# Nanobody swaps against the transcription antiterminator LicT from Dorea

Target sequence: MHIVSAELGNGSNVDVNKITKLINAVLQIVRIHFKIEFNEKSISYERFLTHLKFFATRVFDNTIYQDSMQEIYKVLIEENEYAYSGVRKIVEYIEKQYSYKLTIDERLYLLIHIKRILDEQSE

Starting nanobody and first reference, numbered sequentially along the chain: EVQLVESGGGLVQPGGSLRLSCAASDYTENVLVIGWYRQAPGKGREFVAAIVRSFGTIYADSVKGRFTISRDNSKNTVYLQMNSLRAEDTAVYYCAALVDGLVLETYWGQGTQVTVSS

A model of the two together, with the target as the first chain:
Amino acid sequence: MHIVSAELGNGSNVDVNKITKLINAVLQIVRIHFKIEFNEKSISYERFLTHLKFFATRVFDNTIYQDSMQEIYKVLIEENEYAYSGVRKIVEYIEKQYSYKLTIDERLYLLIHIKRILDEQSE
Amino acid sequence: EVQLVESGGGLVQPGGSLRLSCAASDYTENVLVIGWYRQAPGKGREFVAAIVRSFGTIYADSVKGRFTISRDNSKNTVYLQMNSLRAEDTAVYYCAALVDGLVLETYWGQGTQVTVSS
């Protein structure tokens, strides 16, 4: 179960505001870059939002460093340039705005969720 | 936490086949990647094959056409069918899963030995 709101509701007021701003910034990057409208009732959107809450929490609390998926990520970005272009924008924003260097596994996480959202837009 | 248990390793002659199994304690939407890595003695861990959510199956070039990864969601089990085995396939094979939860973490099984020898 990916119910993030209860987990985030225990944070400080500052942490909640920063988490919300990060989530909204990522959502706006995806919307503007891909020129899409989110289906906010879809399962894929709800899951993306839930995972973004986890991701945002990690950005502000602690960095989780794992590089176990380098080969997988390399293959996927070579074969999925469109989704990858959105990941690059998000990475660039977060690194500039928060001085947080995303790991390969975090970039793969973004790629997977962006791909799911994009595939639903084509349906 | 996801627990992974591999089985199916053994000794096989060149050109033979083996099927590895990875039983996962949980295979939910949180599992973003599940697949196989291998490590030969004195070498680094090498990617073999994976199932990636939203993308499907991915194979290392060295096993493409010989190995097939699949899953049985009713049993929370991932399989690696290994055909046309070669001496260079000798390694400990590890099941691995990238899981997105409160932390983003890779879980590893204990490994199963595959030995390809005459």

All structures and outcomes here come from computation, and none was measured in an experiment.

## Ser54→Ala + Gly101→Asp

Problem: What follows from Ser54→Ala in the binder's CDR2 and Gly101→Asp in CDR3?

Solution: Predicted binding is essentially unchanged, so the reference stays. Ala54 still touches target Lys115 but lacks serine's hydrogen bond to the target's Ile112 backbone, which seems dispensable. Asp101, like the glycine, only grazes target Phe54.

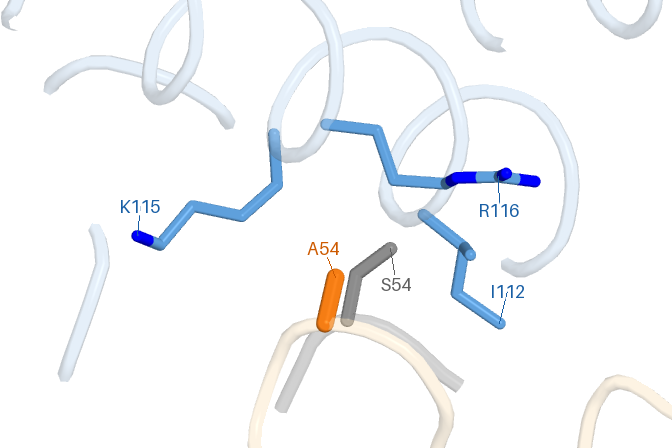
Ser54→Ala near Ile112, Lys115 and Arg116, with the old side chain gray, the new one orange and target residues blue. These views use one predicted model apiece and draw its polar contacts as dashes; the text follows the consensus of the predictions, so the two can differ.

## Leu104→Tyr

Problem: How does CDR3 respond to Leu104→Tyr?

Solution: The prediction is a draw, and the reference stands. Leucine rests against target Asp105 and Glu106; tyrosine trades the Asp105 contact for Tyr65 and Tyr109 and hydrogen-bonds to target His51 and Arg58. Binder Asp100 loses its own bond to His51, so the changes may cancel.

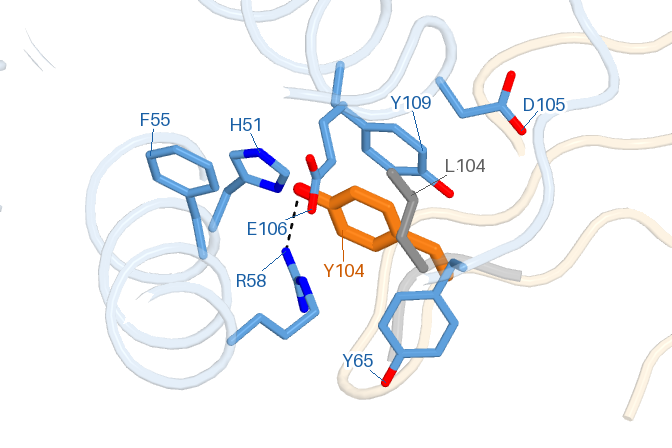
Leu104→Tyr among target His51, Arg58, Tyr65, Glu106 and Tyr109.

## Leu102→Pro

Problem: What does Leu102→Pro do in CDR3?

Solution: It is predicted to improve binding and joins the reference. Proline keeps leucine's contact with target Phe54 and adds target Leu8, while binder Leu104 now reaches target Arg58. The ring restricts the backbone and may hold the loop against this hydrophobic patch.

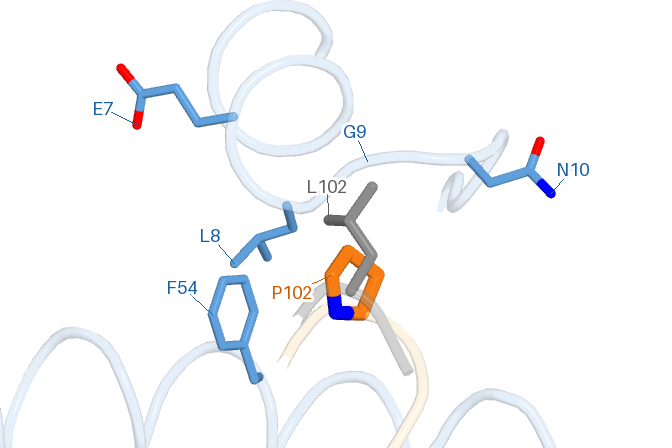
Leu102→Pro beside target Leu8 and Phe54.

## Phe55→Leu + Pro102→Leu

Problem: How does a candidate with Phe55→Leu in CDR2 and Pro102→Leu in CDR3 compare?

Solution: It comes out behind in the prediction and is dropped. Binder Phe55 spans target Leu76, Asn80, Leu111, Ile112 and Lys115, and the smaller leucine misses Asn80. Leu102 gives up target Leu8. Removing proline could explain the loss by itself, so the cost of Leu55 is uncertain.

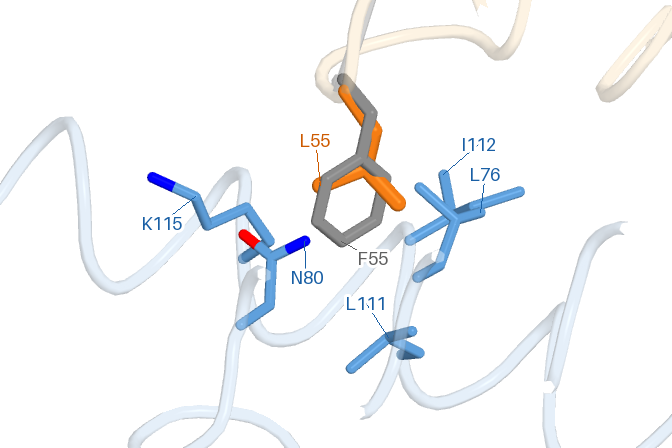
Phe55→Leu among target Leu76, Asn80, Leu111, Ile112 and Lys115.

## Leu32→Asn + Ile58→Val

Problem: What is the effect of Leu32→Asn in CDR1 with Ile58→Val in CDR2?

Solution: The pair is a predicted gain and is carried forward. Asn32 retains leucine's contacts with target Tyr109 and Ile112 and hydrogen-bonds to Tyr109 through both side chain and backbone. The backbones of binder Asn30 and Leu98 also bond to that tyrosine. Val58 covers target Val75 and Leu76 just as isoleucine does. The polar network is the likelier cause, though neither swap is isolated.

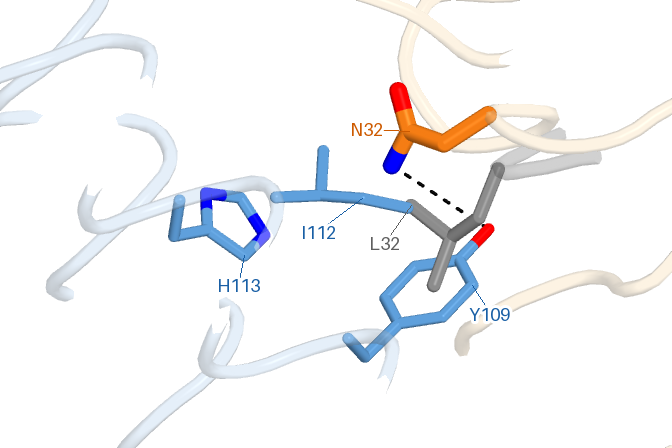
Leu32→Asn near target Tyr109, Ile112 and His113.

## Asn32→Leu + Pro102→Glu

Problem: Where does Asn32→Leu in CDR1, together with Pro102→Glu in CDR3, leave the design?

Solution: The calculation strongly disfavors it, and the reference is kept. Leu32 still touches target Tyr109, but the hydrogen bonds to it from binder positions 30, 32 and 98 vanish. Glu102 replaces proline against target Phe54, putting a flexible, charged side chain on an aromatic surface. Both swaps may contribute.

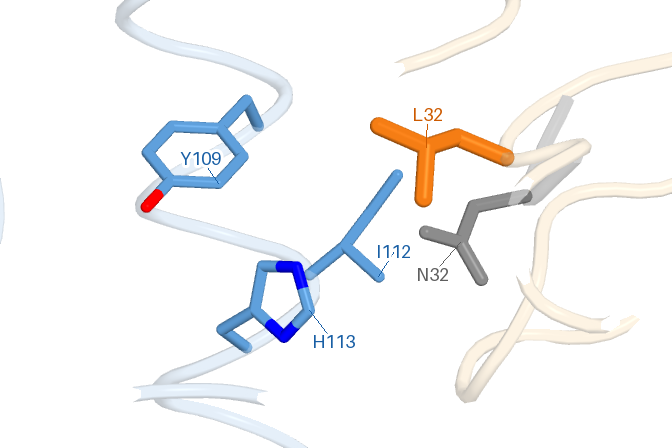
Asn32→Leu near target Tyr109, Ile112 and His113.

## Leu98→Ile

Problem: Does the isomeric swap Leu98→Ile in CDR3 matter?

Solution: It is predicted to impair binding, so leucine stays. Isoleucine preserves the contacts with target Met69 and Tyr109 but loses target Asp105. Branching closer to the backbone probably gives it the wrong shape to reach that far.

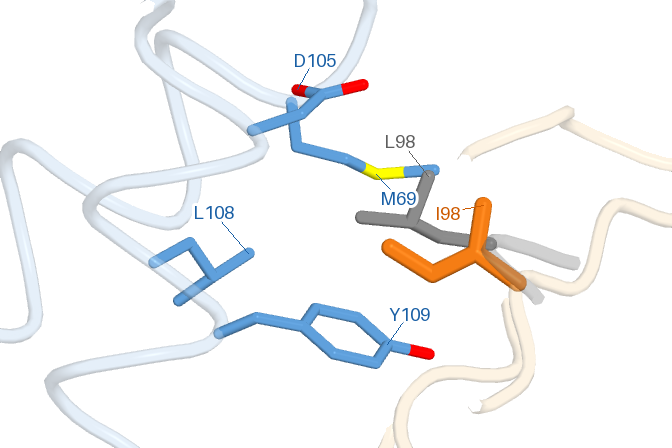
Leu98→Ile beside target Met69, Asp105 and Tyr109.

## Asn32→Leu + Ser54→Gly

Problem: What happens when Asn32→Leu in CDR1 accompanies Ser54→Gly in CDR2?

Solution: The result is a predicted loss, and neither swap is kept. The hydrogen bonds to target Tyr109 disappear again, and Gly54 only skims target Lys115, which serine leans on. The recurring loss with Leu32 supports a role for the polar network, although glycine may share the blame.

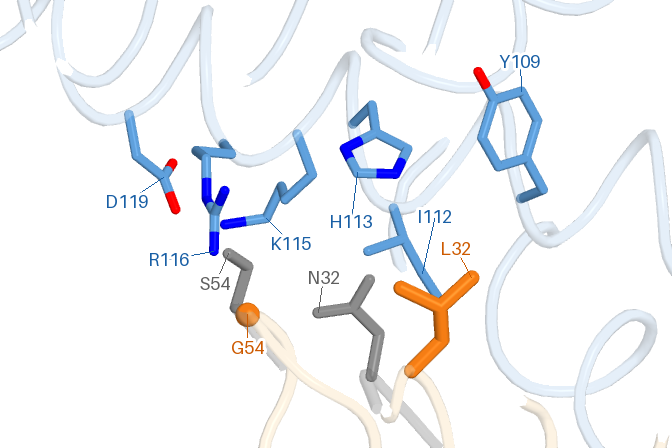
Asn32→Leu + Ser54→Gly along target Tyr109, Ile112, Lys115 and Asp119.

## Gly101→Phe + Leu104→Val

Problem: How does CDR3 fare with Gly101→Phe + Leu104→Val?

Solution: This candidate falls far behind in the prediction and is set aside. Phe101 meets target Thr50 and Phe54 but forfeits glycine's backbone hydrogen bond to target Arg58. Val104 keeps target Tyr109 while losing leucine's contacts with Arg58, Asp105 and Glu106. The added ring apparently cannot make up for these losses.

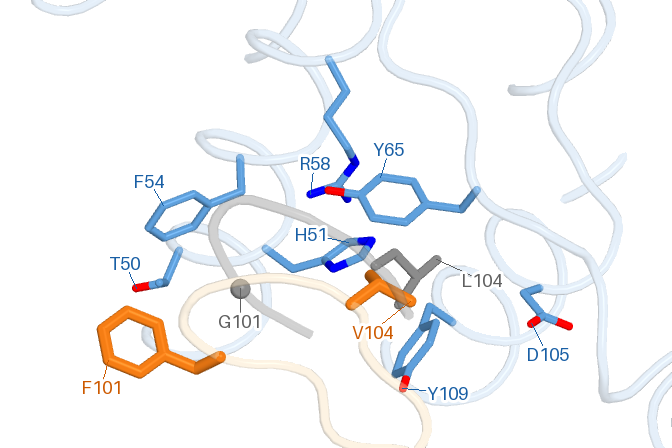
Gly101→Phe + Leu104→Val near target Thr50, Phe54, Arg58, Asp105 and Tyr109.

## Leu98→Glu

Problem: What does Leu98→Glu bring to CDR3?

Solution: The swap is predicted to diminish binding and is discarded. Glutamate touches the same target residues as leucine, Met69, Asp105 and Tyr109, but places a negative charge near Asp105. Repulsion is a plausible cause, and the backbones of binder Asn30 and Asn32 also lose their bonds to Tyr109.

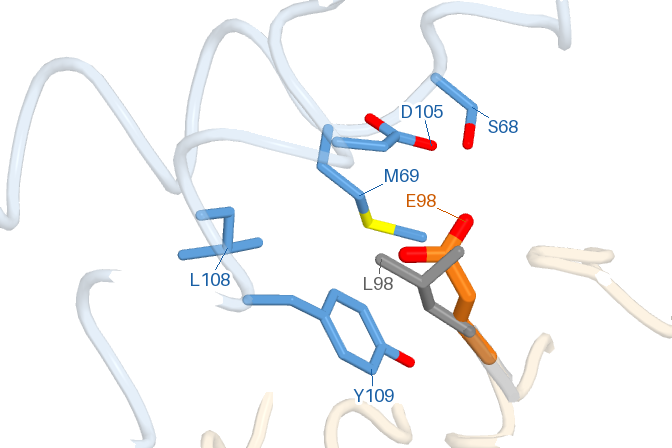
Leu98→Glu beside target Met69, Asp105 and Tyr109.

## Ser54→Thr + Phe55→Ser

Problem: How do Ser54→Thr + Phe55→Ser affect CDR2?

Solution: They are disfavored by the calculation, leaving the reference in place. Residue 54 shifts from target Lys115 to Arg116. Ser55 retains only target Leu76 from phenylalanine's broad footprint, and uncovering that largely hydrophobic patch probably accounts for much of the loss.

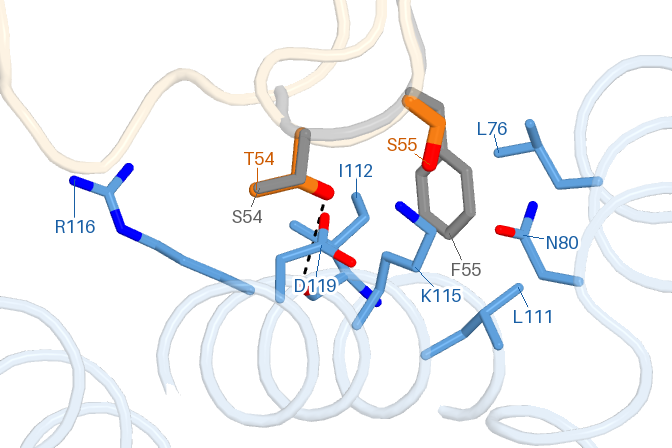
Ser54→Thr + Phe55→Ser near target Leu76, Leu111, Ile112, Lys115 and Arg116.

## Val52→Phe + Asp100→Trp

Problem: What comes of Val52→Phe in CDR2 and Asp100→Trp in CDR3?

Solution: The pair is a large predicted loss and is not adopted. No reliable binding arrangement emerges, so the new contacts are unknown. In the reference, Val52 sits against target Leu76 and Ile112, while Asp100 hydrogen-bonds to target His51 and forms a salt bridge with Arg58. Crowding by either ring, or the missing charge, could be responsible.

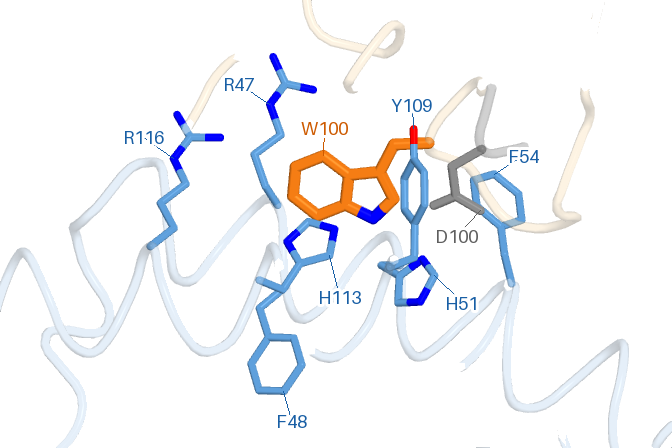
Asp100→Trp, overlaid on the reference pose, near target Arg47, His51, Phe54 and Tyr109.

## Ser54→Ala + Leu98→Lys

Problem: What results from Ser54→Ala in CDR2 with Leu98→Lys in CDR3?

Solution: The candidate comes out ahead in the prediction and becomes the reference. Ala54 keeps serine's contact with target Lys115. Lys98 lies along target Met69 and Tyr109, as leucine does, and adds a salt bridge with Asp105. Binder Asp100 now pairs with target Arg47 and His113, and the backbone of binder Val99 takes over the bonding to Tyr109. Lysine is the likelier contributor, given glutamate's opposite result, but it is not tested alone.

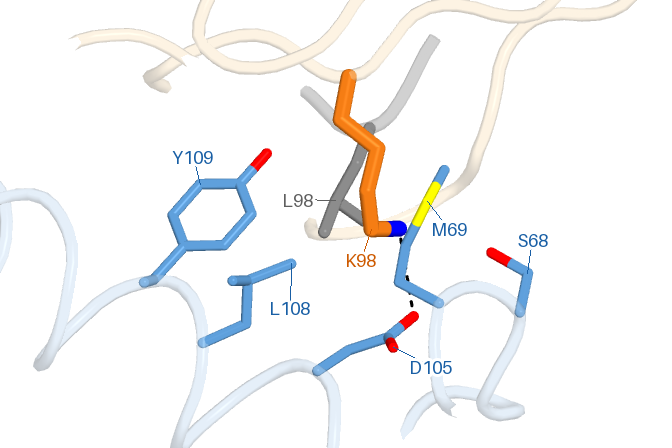
Leu98→Lys beside target Met69, Asp105 and Tyr109.

## Asp100→Tyr + Leu104→Val

Problem: How does the reference respond to Asp100→Tyr + Leu104→Val in CDR3?

Solution: The swaps are predicted to impair binding severely, and both are dropped. Tyr100 rests on target Thr50 and His51, abandoning aspartate's salt bridge with Arg47 and hydrogen bond to His113. Val104 again falls short of target Asp105 and Glu106, which leucine reaches. Lost charge pairing and thinner packing may both matter.

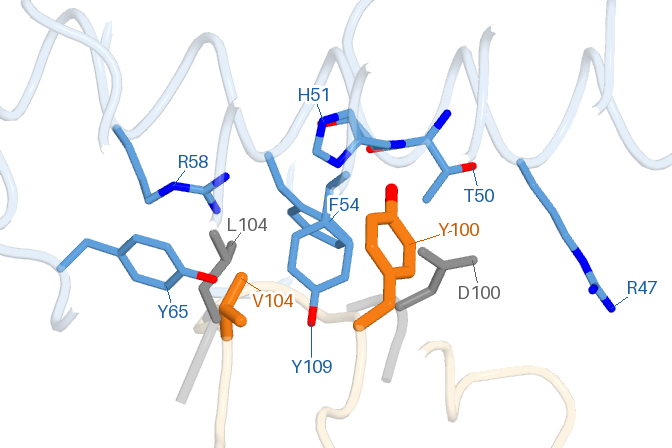
Asp100→Tyr + Leu104→Val near target Arg47, Thr50, His51, Tyr65 and Tyr109.

## Asn32→Phe + Leu104→Phe

Problem: What changes with Asn32→Phe in CDR1 and Leu104→Phe in CDR3?

Solution: The calculation finds little difference, so the reference holds. Asn32 by now only touches target Ile112, and phenylalanine extends to Tyr109, His113 and Arg116. Phe104 adds target Arg58 to leucine's contacts. Against this, binder Asp100 loses its salt bridge with target Arg47, which may help offset the extra packing.

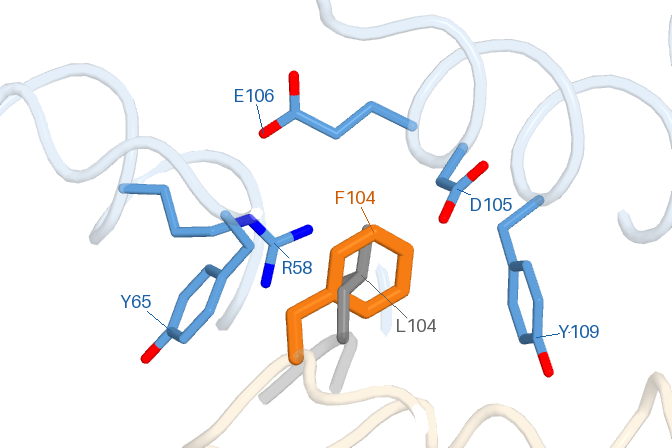
Leu104→Phe among target Arg58, Tyr65, Asp105, Glu106 and Tyr109.

## Arg53→Lys + Ala54→Leu

Problem: How does CDR2 do with Arg53→Lys + Ala54→Leu?

Solution: The pair is disfavored by the calculation and is not kept. Lys53 loses arginine's packing against target Ile112 and Arg116, yet its positive charge remains near Arg116. Leu54 touches that arginine as well as target Lys115. The salt bridge from binder Asp100 to target Arg47 also disappears, for reasons the local contacts do not reveal.

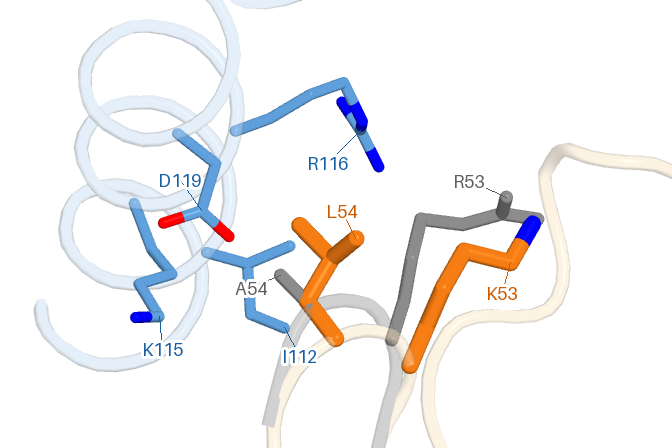
Arg53→Lys + Ala54→Leu near target Ile112, Lys115 and Arg116.

## The resulting design

The best design carries Leu32→Asn + Ser54→Ala + Ile58→Val + Leu98→Lys + Leu102→Pro. It has a confidently modelled interface and comes out far ahead of the start in the prediction.

Final sequence: EVQLVESGGGLVQPGGSLRLSCAASDYTENVNVIGWYRQAPGKGREFVAAIVRAFGTVYADSVKGRFTISRDNSKNTVYLQMNSLRAEDTAVYYCAAKVDGPVLETYWGQGTQVTVSS

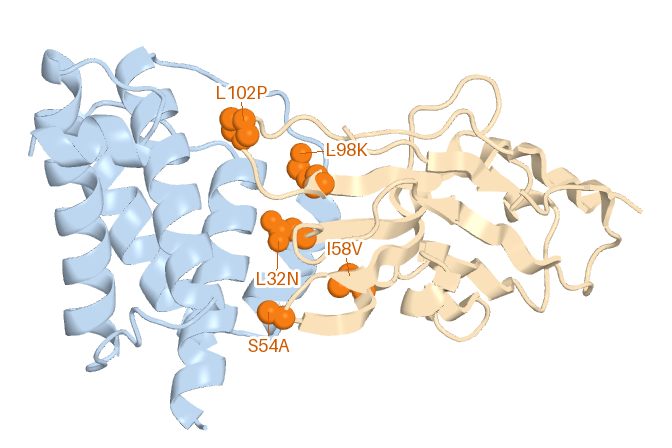
The final complex, with the target pale blue, the binder pale orange and side chains that differ from the start as orange spheres.

## What this target wants

The predictions favor hydrophobic cover for the target's Ile72, Val75, Leu76, Leu111 and Ile112, supplied by binder Phe47 in the framework and Val52, Phe55 and Val58 in CDR2. Serine or alanine suits binder position 54, beside target Lys115.

In CDR3, they favor a long, positive side chain at 98 facing target Asp105, aspartate at 100 near target Arg47 and His113, and proline at 102 against target Phe54. Binder position 104 accepts leucine or an aromatic ring. Hydrogen bonds to target Tyr109 appear valuable, whether from binder Asn32 or the CDR3 backbone.

The calculation argues against glutamate or isoleucine at binder position 98 and against returning 102 to leucine. On evidence from paired swaps only, it also discourages leucine at 32, smaller side chains at 55, valine at 104 and aromatic rings at 52, 100 or 101.